Client: The target is the SF3 helicase domain of the putative P4-specific DNA primase from Enterobacteria phage P4: EKRDVILAALFMVLANRYDWQLFLEVTGPGGSGKSIMAEIATLLAGEDNATSATIETLESPRERAALTGFSLIRLPDQEKWSGDGAGLKAITGGDAVSVDPKYRDAYSTHIPAVILAVNNNPMRFTDRSGGVSRRRVIIHFPEQIAPQERDPQL

The starting nanobody is: QVQLVESGGGLVQPGGSLRLSCAASGFNISDDLMIWVRQAPGKGPEWIAYIFESSARYRDDSTKGRFTISRDNAKNTLYLQMTSLKPEDTALYYCARISLDPGLFLYRGPGTQVTVSS

This is the structural model for those sequences.
Amino acid sequence: EKRDVILAALFMVLANRYDWQLFLEVTGPGGSGKSIMAEIATLLAGEDNATSATIETLESPRERAALTGFSLIRLPDQEKWSGDGAGLKAITGGDAVSVDPKYRDAYSTHIPAVILAVNNNPMRFTDRSGGVSRRRVIIHFPEQIAPQERDPQL
Amino acid sequence: QVQLVESGGGLVQPGGSLRLSCAASGFNISDDLMIWVRQAPGKGPEWIAYIFESSARYRDDSTKGRFTISRDNAKNTLYLQMTSLKPEDTALYYCARISLDPGLFLYRGPGTQVTVSS
């Protein structure tokens, strides 16, 4: 049931259950519940514990070095990216990944974060092994939310 | 119309206690995920405790045993009992509602200020 999947995803973020070895993708048109879900996820992780990145960031040892301090990594608007997602799979799978921070020695570490992709349409991966598909949970928000149903107390 | 109104904040000495209330209208608090959130000066918002159905959970050891979330469904009111207050607990405290029916929504109240100072 869609309600149960949304609840589980929110609790995954809240409890920082990176150990479930899944990543989340919310899809839908602009102004849909996907934006609200991303806002709620950021609140549950804590704003200071969340950051935005690209898939390319996850695939790059240099760039992903900056992600090691966060418990929520949001990937907005990645639907046009294509590749096998090796870094995403490794991070989500709980593997140690190499990081190569500027002005310091490279090392291996875990990135213990829940990953949340936010796209109009699902990302396309070239991976045919099943590694991405068994890790990916897609939550689709098909309708735009009417303005009066959004947070009326803002 | 959904409304959340917090009360019970104020100035309190270290070691003191406060009970925060969040009066809800326009929905039944028993049906939704209800959360206490605080925001200290210069910091981002931080959830503290939530209650959903029969379960209550707390963020971490920093609030362990000092804070208790509860609700009174007959009064449609959420509570946060705070004890052994410390200066680092100083923040704006607000309740938030995450609704899943008919759709996904986030509501928050304006908050009540808690200041822990000598």
């Amino acid at each position: 049931e869609k309600r149960d999947v949304i609840l589980a995803a929110l609790f995954m973020v809240l409890a920082n259950r990176y150990d479930w070895q899944l990543f989340l993708e919310v899809t839908g048109p602009g102004g849909s519940g996907k934006s609200i879900m991303a806002e709620i996820a950021t609140l549950l992780a804590g704003e200071d514990n969340a950051t935005s990145a690209t898939i390319e960031t996850l695939e790059s040892p240099r760039e992903r070095a900056a992600l090691t301090g966060f418990s929520l990594i949001r990937l907005p608007d990645q639907e046009k990216w294509s590749g096998d997602g090796a870094g995403l799979k490794a991070i989500t799978g709980g593997d140690a990944v190499s990081v190569d921070p500027k002005y310091r020695d490279a090392y291996s570490t875990h990135i213990p974060a829940v990953i949340l992709a936010v796209n109009n349409n699902p990302m396309r991966f070239t991976d045919r092994s099943g590694g991405v598909s068994r890790r990916r949970v897609i939550i689709h928000f098909p309708e735009q939310i009417a303005p009066q149903e959004r947070d009326p107390q803002l | 119309q959904v409304q959340l109104v917090e009360s019970g904040g104020g100035l309190v000495q270290p070691g003191g206690s406060l009970r925060l209330s969040c009066a809800a209208s326009g929905f039944n608090i028993s049906d939704d995920l209800m959360i206490w959130v605080r925001q200290a000066p210069g910091k981002g918002p931080e959830w503290i405790a939530y209650i959903f159905e029969s379960s209550a959970r707390y963020r971490d050891d920093s609030t362990k045993g000092r804070f208790t979330i509860s609700r009174d469904n007959a009064k449609n009111t959420l509570y946060l009992q705070m004890t052994s207050l410390k200066p680092e607990d100083t923040a704006l405290y607000y309740c938030a509602r995450i609704s899943l029916d008919p759709g996904l929504f986030l509501y928050r109240g304006p908050g009540t200020q808690v200041t822990v100072s000598s």

Numbering each chain sequentially, how does the binder sit?

Consultant: It covers a largely hydrophobic, helical face. In CDR3, Leu100 lies against target Arg3, Ile6 and Leu7, while Ile98, Leu104 and Leu106 gather around target Ile40. CDR2's Tyr50 and Phe52 share target Phe11, and framework Trp47 meets target Leu14 and Leu44. All structures and outcomes here are computed predictions, so experiments might disagree.

Client: The first round changes binder Arg57 to Ala, Leu100 to Ile and Phe105 to Gly. What happens?

Consultant: Arg57 has no stable contact, Leu100 touches target Arg3, Ile6 and Leu7, and Phe105 touches target Ile145. The variant ranks lower than the start, which remains the baseline. Ile100 keeps the same partners, but the binder shifts and loses framework contacts with target Leu43 and Glu47, which may explain the drop.

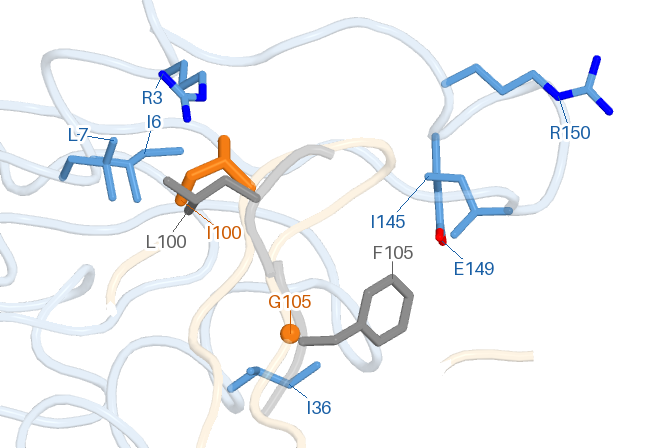
Leu100 to Ile and Phe105 to Gly near target Arg3, Leu7 and Ile145, with old side chains gray, new ones orange and target residues blue. Each close-up shows one of several predicted models, with close polar atoms joined by dashes; some don't hold up in repeat predictions, and the text doesn't count them.

Client: What about binder Phe52 to Asp, Arg59 to Leu and Phe105 to Lys?

Consultant: Phe52 rests on target Leu7 and Phe11, Arg59 grazes target Ala45 and Asn49, and Phe105 meets target Ile145. Predicted affinity decreases. In a shifted pose, Lys105 hydrogen-bonds to the target's Glu149 backbone, but Asp52 and Leu59 find no partner. A carboxylate probably suits the hydrophobic patch poorly.

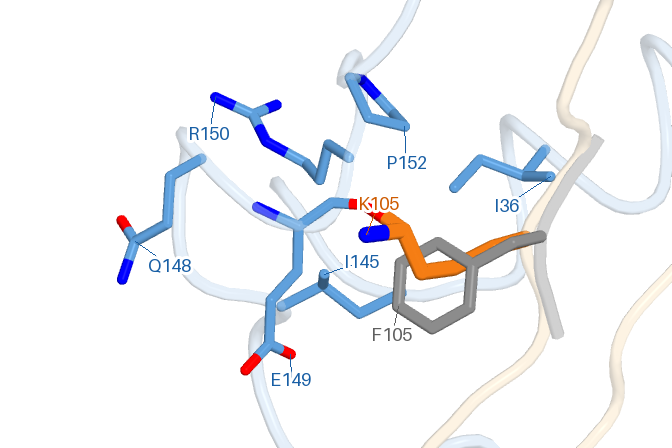
Phe105 to Lys beside target Ile145, Glu149, Arg150 and Pro152.

Client: And binder Glu53 to Asp, Gly103 to Asn and Phe105 to Gly?

Consultant: Only Phe105 has a steady partner, target Ile145. This ranks far lower, with no reliable placement of the binder. CDR3 may need glycine's flexibility at 103, though that edit isn't isolated.

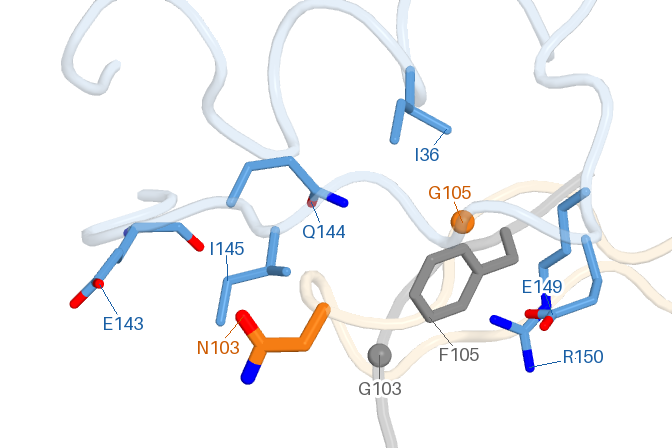
Phe105 to Gly and Gly103 to Asn near target Ile36 and Ile145.

Client: How do binder Tyr50 to Leu, Arg59 to Leu and Leu104 to Tyr fare?

Consultant: Tyr50 touches target Phe11 and Leu14, Arg59 is marginal, and Leu104 nestles among target Ile36, Met37, Ile40 and Phe141. Predicted affinity decreases sharply, and the pose is too uncertain to read. Tyrosine could be too bulky for Leu104's pocket, but the other edits may contribute.

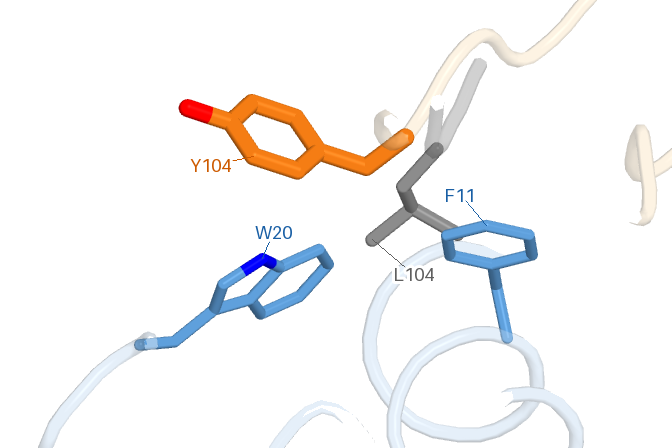
Leu104 to Tyr, with the old binder overlaid on the new pose, beside target Phe11 and Trp20.

Client: Suppose the binder takes Phe52 to Tyr and Phe105 to Gly?

Consultant: Phe52 covers target Leu7 and Phe11, and Phe105 covers target Ile145. The pair ranks higher and becomes the baseline. Tyr52 stays on target Leu7 and hydrogen-bonds to target Arg3, while Gly105 brushes target Ile36 and Ile40. The hydroxyl plausibly helps by adding a polar contact while keeping the ring, but neither edit can be credited alone.

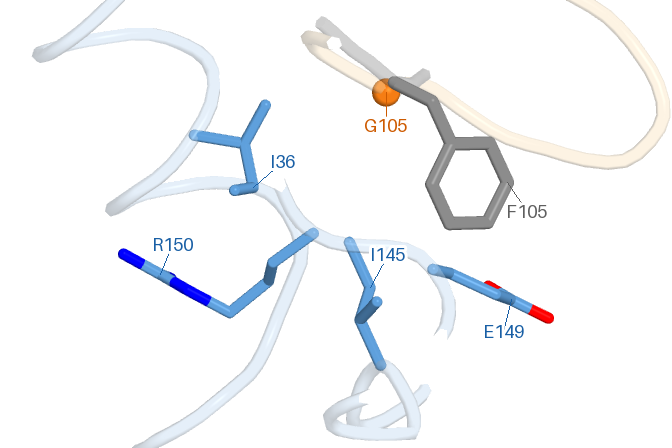
Phe105 to Gly near target Ile36, Ile145, Glu149 and Arg150.

Client: What follows from binder Asp31 to Asn and Ala56 to Ile?

Consultant: Asp31 just reaches target Arg3, and Ala56 has no lasting contact. The design ranks lower. Neither new residue engages, and binder Leu100 loses target Ile6. Removing a negative charge near the arginine may be the cost.

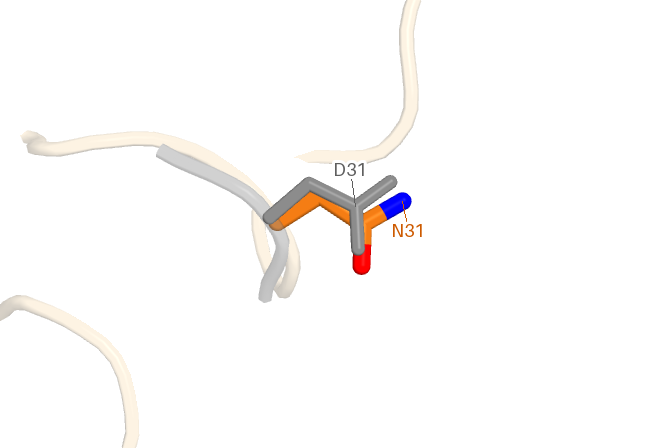
Asp31 to Asn, with no target residue near enough to draw.

Client: And binder Leu100 to Ile with Asp101 to Arg?

Consultant: Leu100 sits on target Arg3, Ile6 and Leu7, while Asp101 has no firm partner. Predicted affinity decreases. Ile100 retains those neighbours, and Arg101 forms a salt bridge with target Glu1 but lies close to target Arg3. Charge repulsion or isoleucine's different branching may outweigh the bridge.

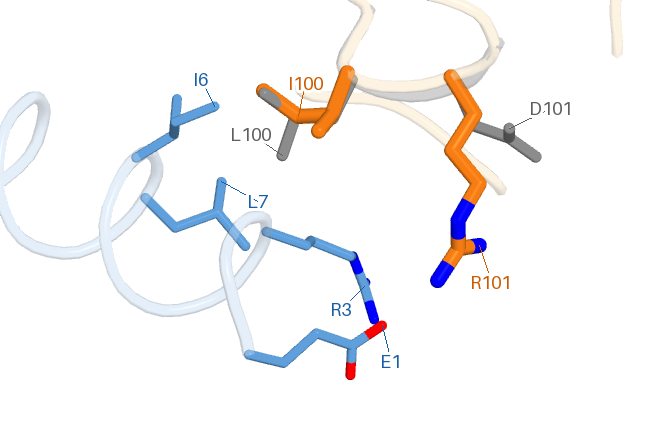
Leu100 to Ile and Asp101 to Arg beside target Glu1, Arg3, Ile6 and Leu7.

Client: What do binder Arg59 to Gln and Gly105 to Val do?

Consultant: Arg59 skims target Asn49, and Gly105 skims target Ile36 and Ile40. The result ranks far lower and has no dependable pose. Position 105 accommodates phenylalanine and lysine in other variants, so valine's branching near the backbone is a likelier problem than size. Losing Arg59 could also matter.

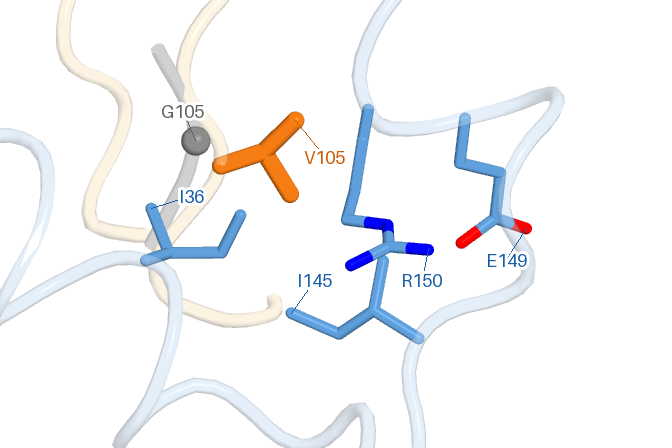
Gly105 to Val near target Ile36 and Ile145.

Client: How about binder Tyr50 to Val alone?

Consultant: In this baseline, Tyr50 leans on target Leu14. Predicted affinity increases, and the edit is carried forward. Val50 keeps that contact, binder Arg57 now meets target Phe11, and binder Asp101 forms a salt bridge with target Arg3. The smaller side chain may let its neighbours settle closer.

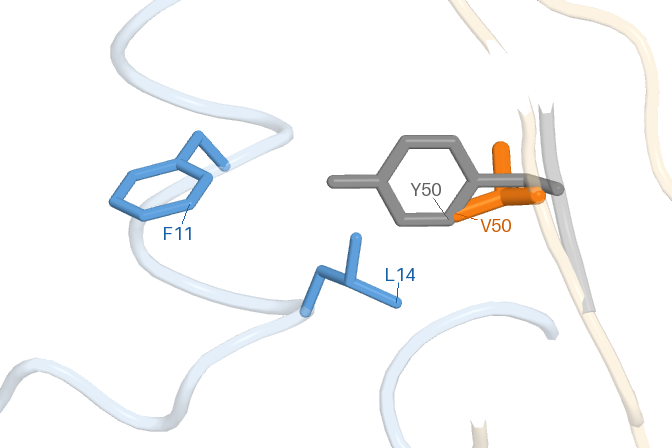
Tyr50 to Val beside target Phe11 and Leu14.

Client: Then binder Ile29 to Leu, Val50 to Tyr and Arg57 to Gly?

Consultant: Ile29 has no steady contact, Val50 touches target Leu14, and Arg57 touches target Phe11. This ranks slightly higher, so all three edits enter the baseline. Tyr50 spans both target residues, Leu29 and Gly57 hold no contact, and binder Pro45 gains target Leu43. The best side chain at 50 may depend on what occupies 57.

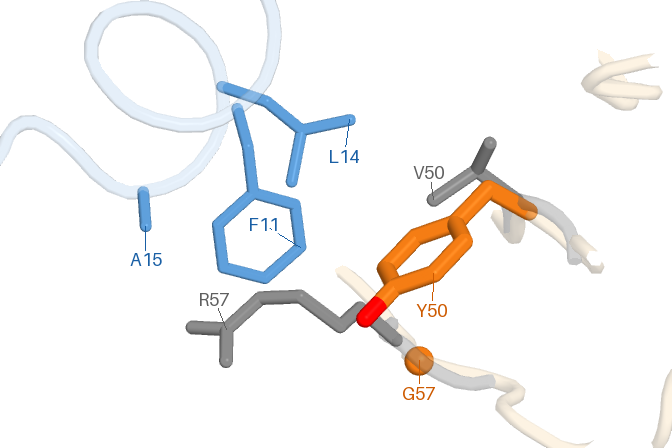
Val50 to Tyr and Arg57 to Gly near target Phe11, Leu14 and Ala15.

Client: Where do binder Tyr52 to Phe and Ser99 to Pro lead?

Consultant: Tyr52 hydrogen-bonds to target Arg3 and touches target Leu7, whereas Ser99 has no stable partner. Predicted affinity decreases steeply, leaving no trustworthy pose. Phenylalanine lacks the hydroxyl, but the starting design docks with it, so proline may also be distorting CDR3.

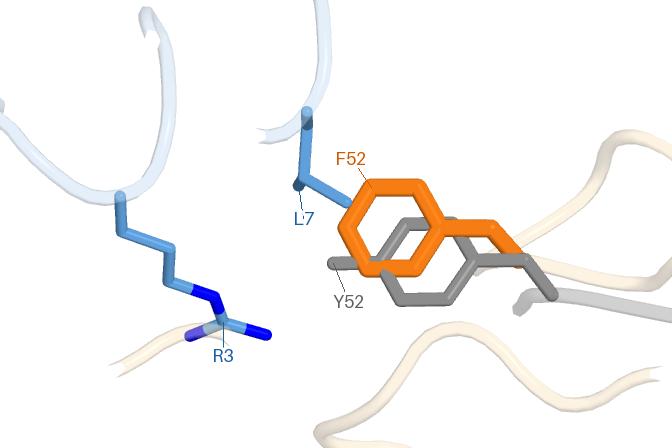
Tyr52 to Phe beside target Arg3 and Leu7.

Client: What of binder Ile35 to Leu, Leu100 to Gln and Leu104 to Met?

Consultant: Ile35 grazes target Leu44, Leu100 covers target Arg3, Ile6 and Leu7, and Leu104 fills its hydrophobic pocket. The variant ranks far lower. The binder shifts, and although Leu35 meets target Leu44 and Gln100 bonds to the target's Arg3 backbone, Gln100 loses target Leu7 and Met104 loses target Ile36 and Ile40. The new contacts probably can't replace that packing.

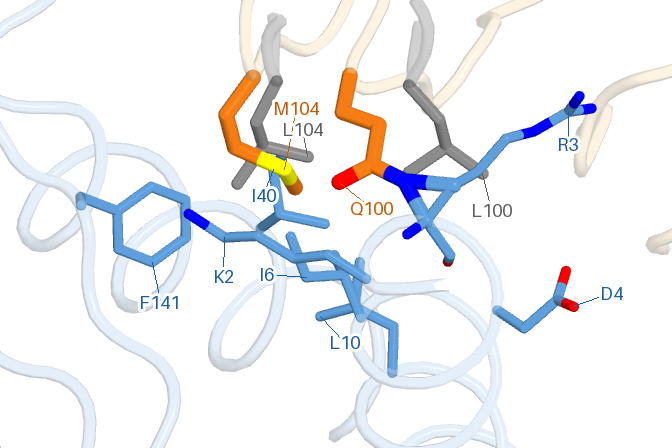
Leu104 to Met and Leu100 to Gln near target Arg3, Ile6, Ile40 and Phe141.

Client: And binder Leu100 to His by itself?

Consultant: Leu100 again starts on target Arg3, Ile6 and Leu7. There is a large decrease in predicted affinity. Like glutamine, histidine bonds to the target's Arg3 backbone and loses target Leu7. The pose moves, breaking binder Tyr52's hydrogen bond. This site appears to prefer leucine's nonpolar shape to an added polar contact.

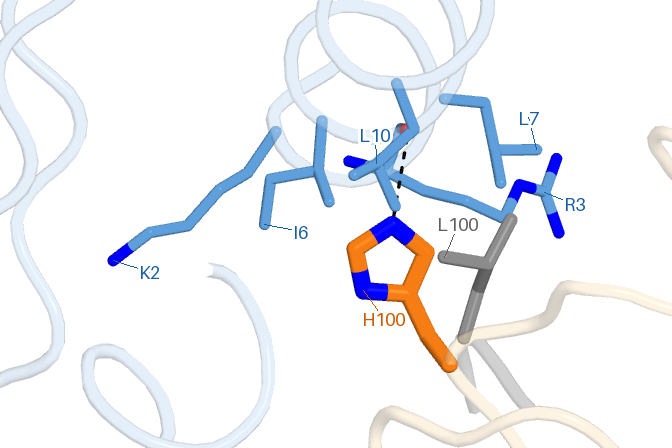
Leu100 to His beside target Arg3, Ile6 and Leu7.

Client: What happens with binder Asp101 to Arg and Gly103 to Pro?

Consultant: Asp101 lightly touches target Arg3, and Gly103 has no lasting contact. Together the edits rank far lower. Neither new residue engages, while binder Tyr52 loses its bond to target Arg3 and binder Leu100 loses target Ile6. A stiffened loop or the reversed charge may disturb these neighbours.

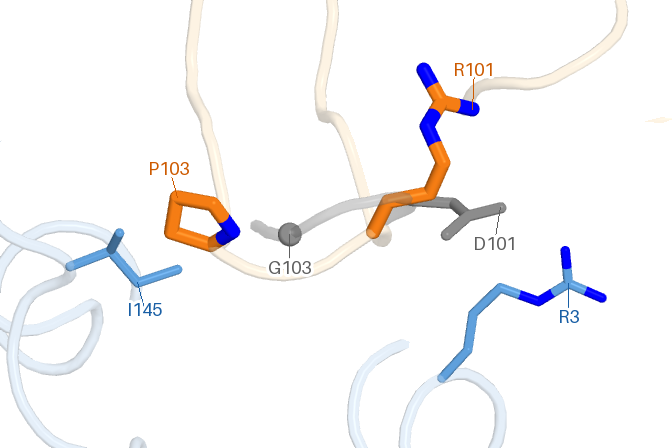
Asp101 to Arg and Gly103 to Pro near target Arg3 and Ile145.

Client: How about binder Ile98 to Leu and Gly105 to Pro?

Consultant: Ile98 rests against target Ile40 and Leu44, and Gly105 brushes target Ile36 and Ile40. Predicted affinity decreases greatly. With the pose uncertain, contacts can't explain why, though proline might restrict the loop between binder Leu104 and Leu106.

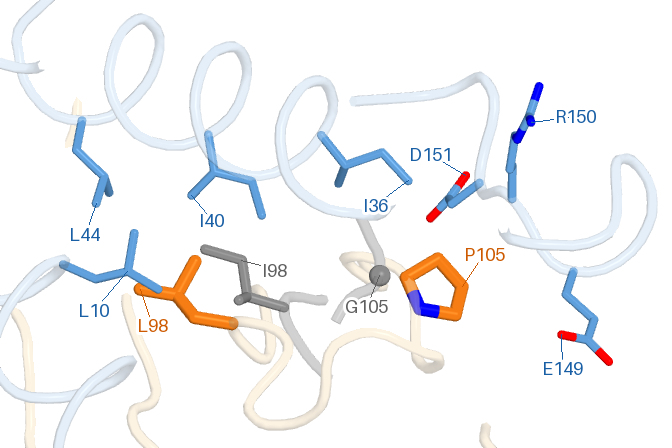
Ile98 to Leu and Gly105 to Pro near target Ile36, Ile40 and Leu44.

Client: Which design comes out best overall?

Consultant: The baseline from round ten: QVQLVESGGGLVQPGGSLRLSCAASGFNLSDDLMIWVRQAPGKGPEWIAYIYESSAGYRDDSTKGRFTISRDNAKNTLYLQMTSLKPEDTALYYCARISLDPGLGLYRGPGTQVTVSS

It carries binder Ile29 to Leu, Phe52 to Tyr, Arg57 to Gly and Phe105 to Gly. It ranks far higher than the start, with a confidently predicted interface.

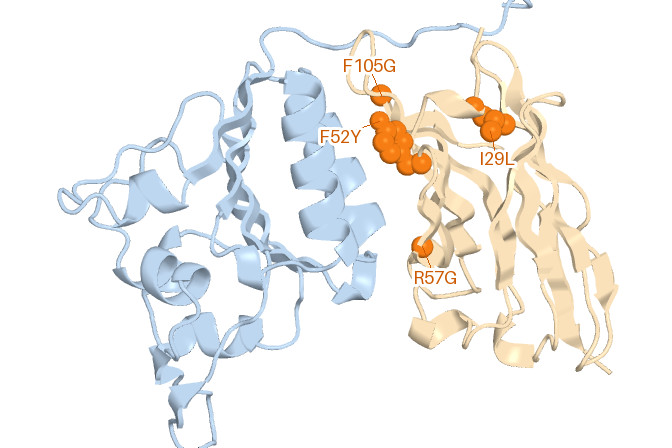
The final complex, with the target pale blue, the binder pale orange and side chains that differ from the start as orange spheres.

Client: So what does this target want from a binder?

Consultant: The predictions favor aliphatic CDR3 side chains on its helices: Leu100 on target Ile6 and Leu7, Leu104 in the pocket by target Met37 and Phe141, and Ile98 and Leu106 around target Ile40. Framework Val37, Pro45 and Trp47 extend that cover over target Leu43 and Leu44. In CDR2, they favor Tyr52, which bonds to target Arg3, and either valine or tyrosine at 50 against target Leu14, depending on its neighbours.

They disfavor polar replacements for binder Leu100. More tentatively, because those edits come in groups, they favor glycine at binder 103 and 105 and argue against aspartate at 52, arginine at 101, tyrosine at 104 and new prolines in CDR3.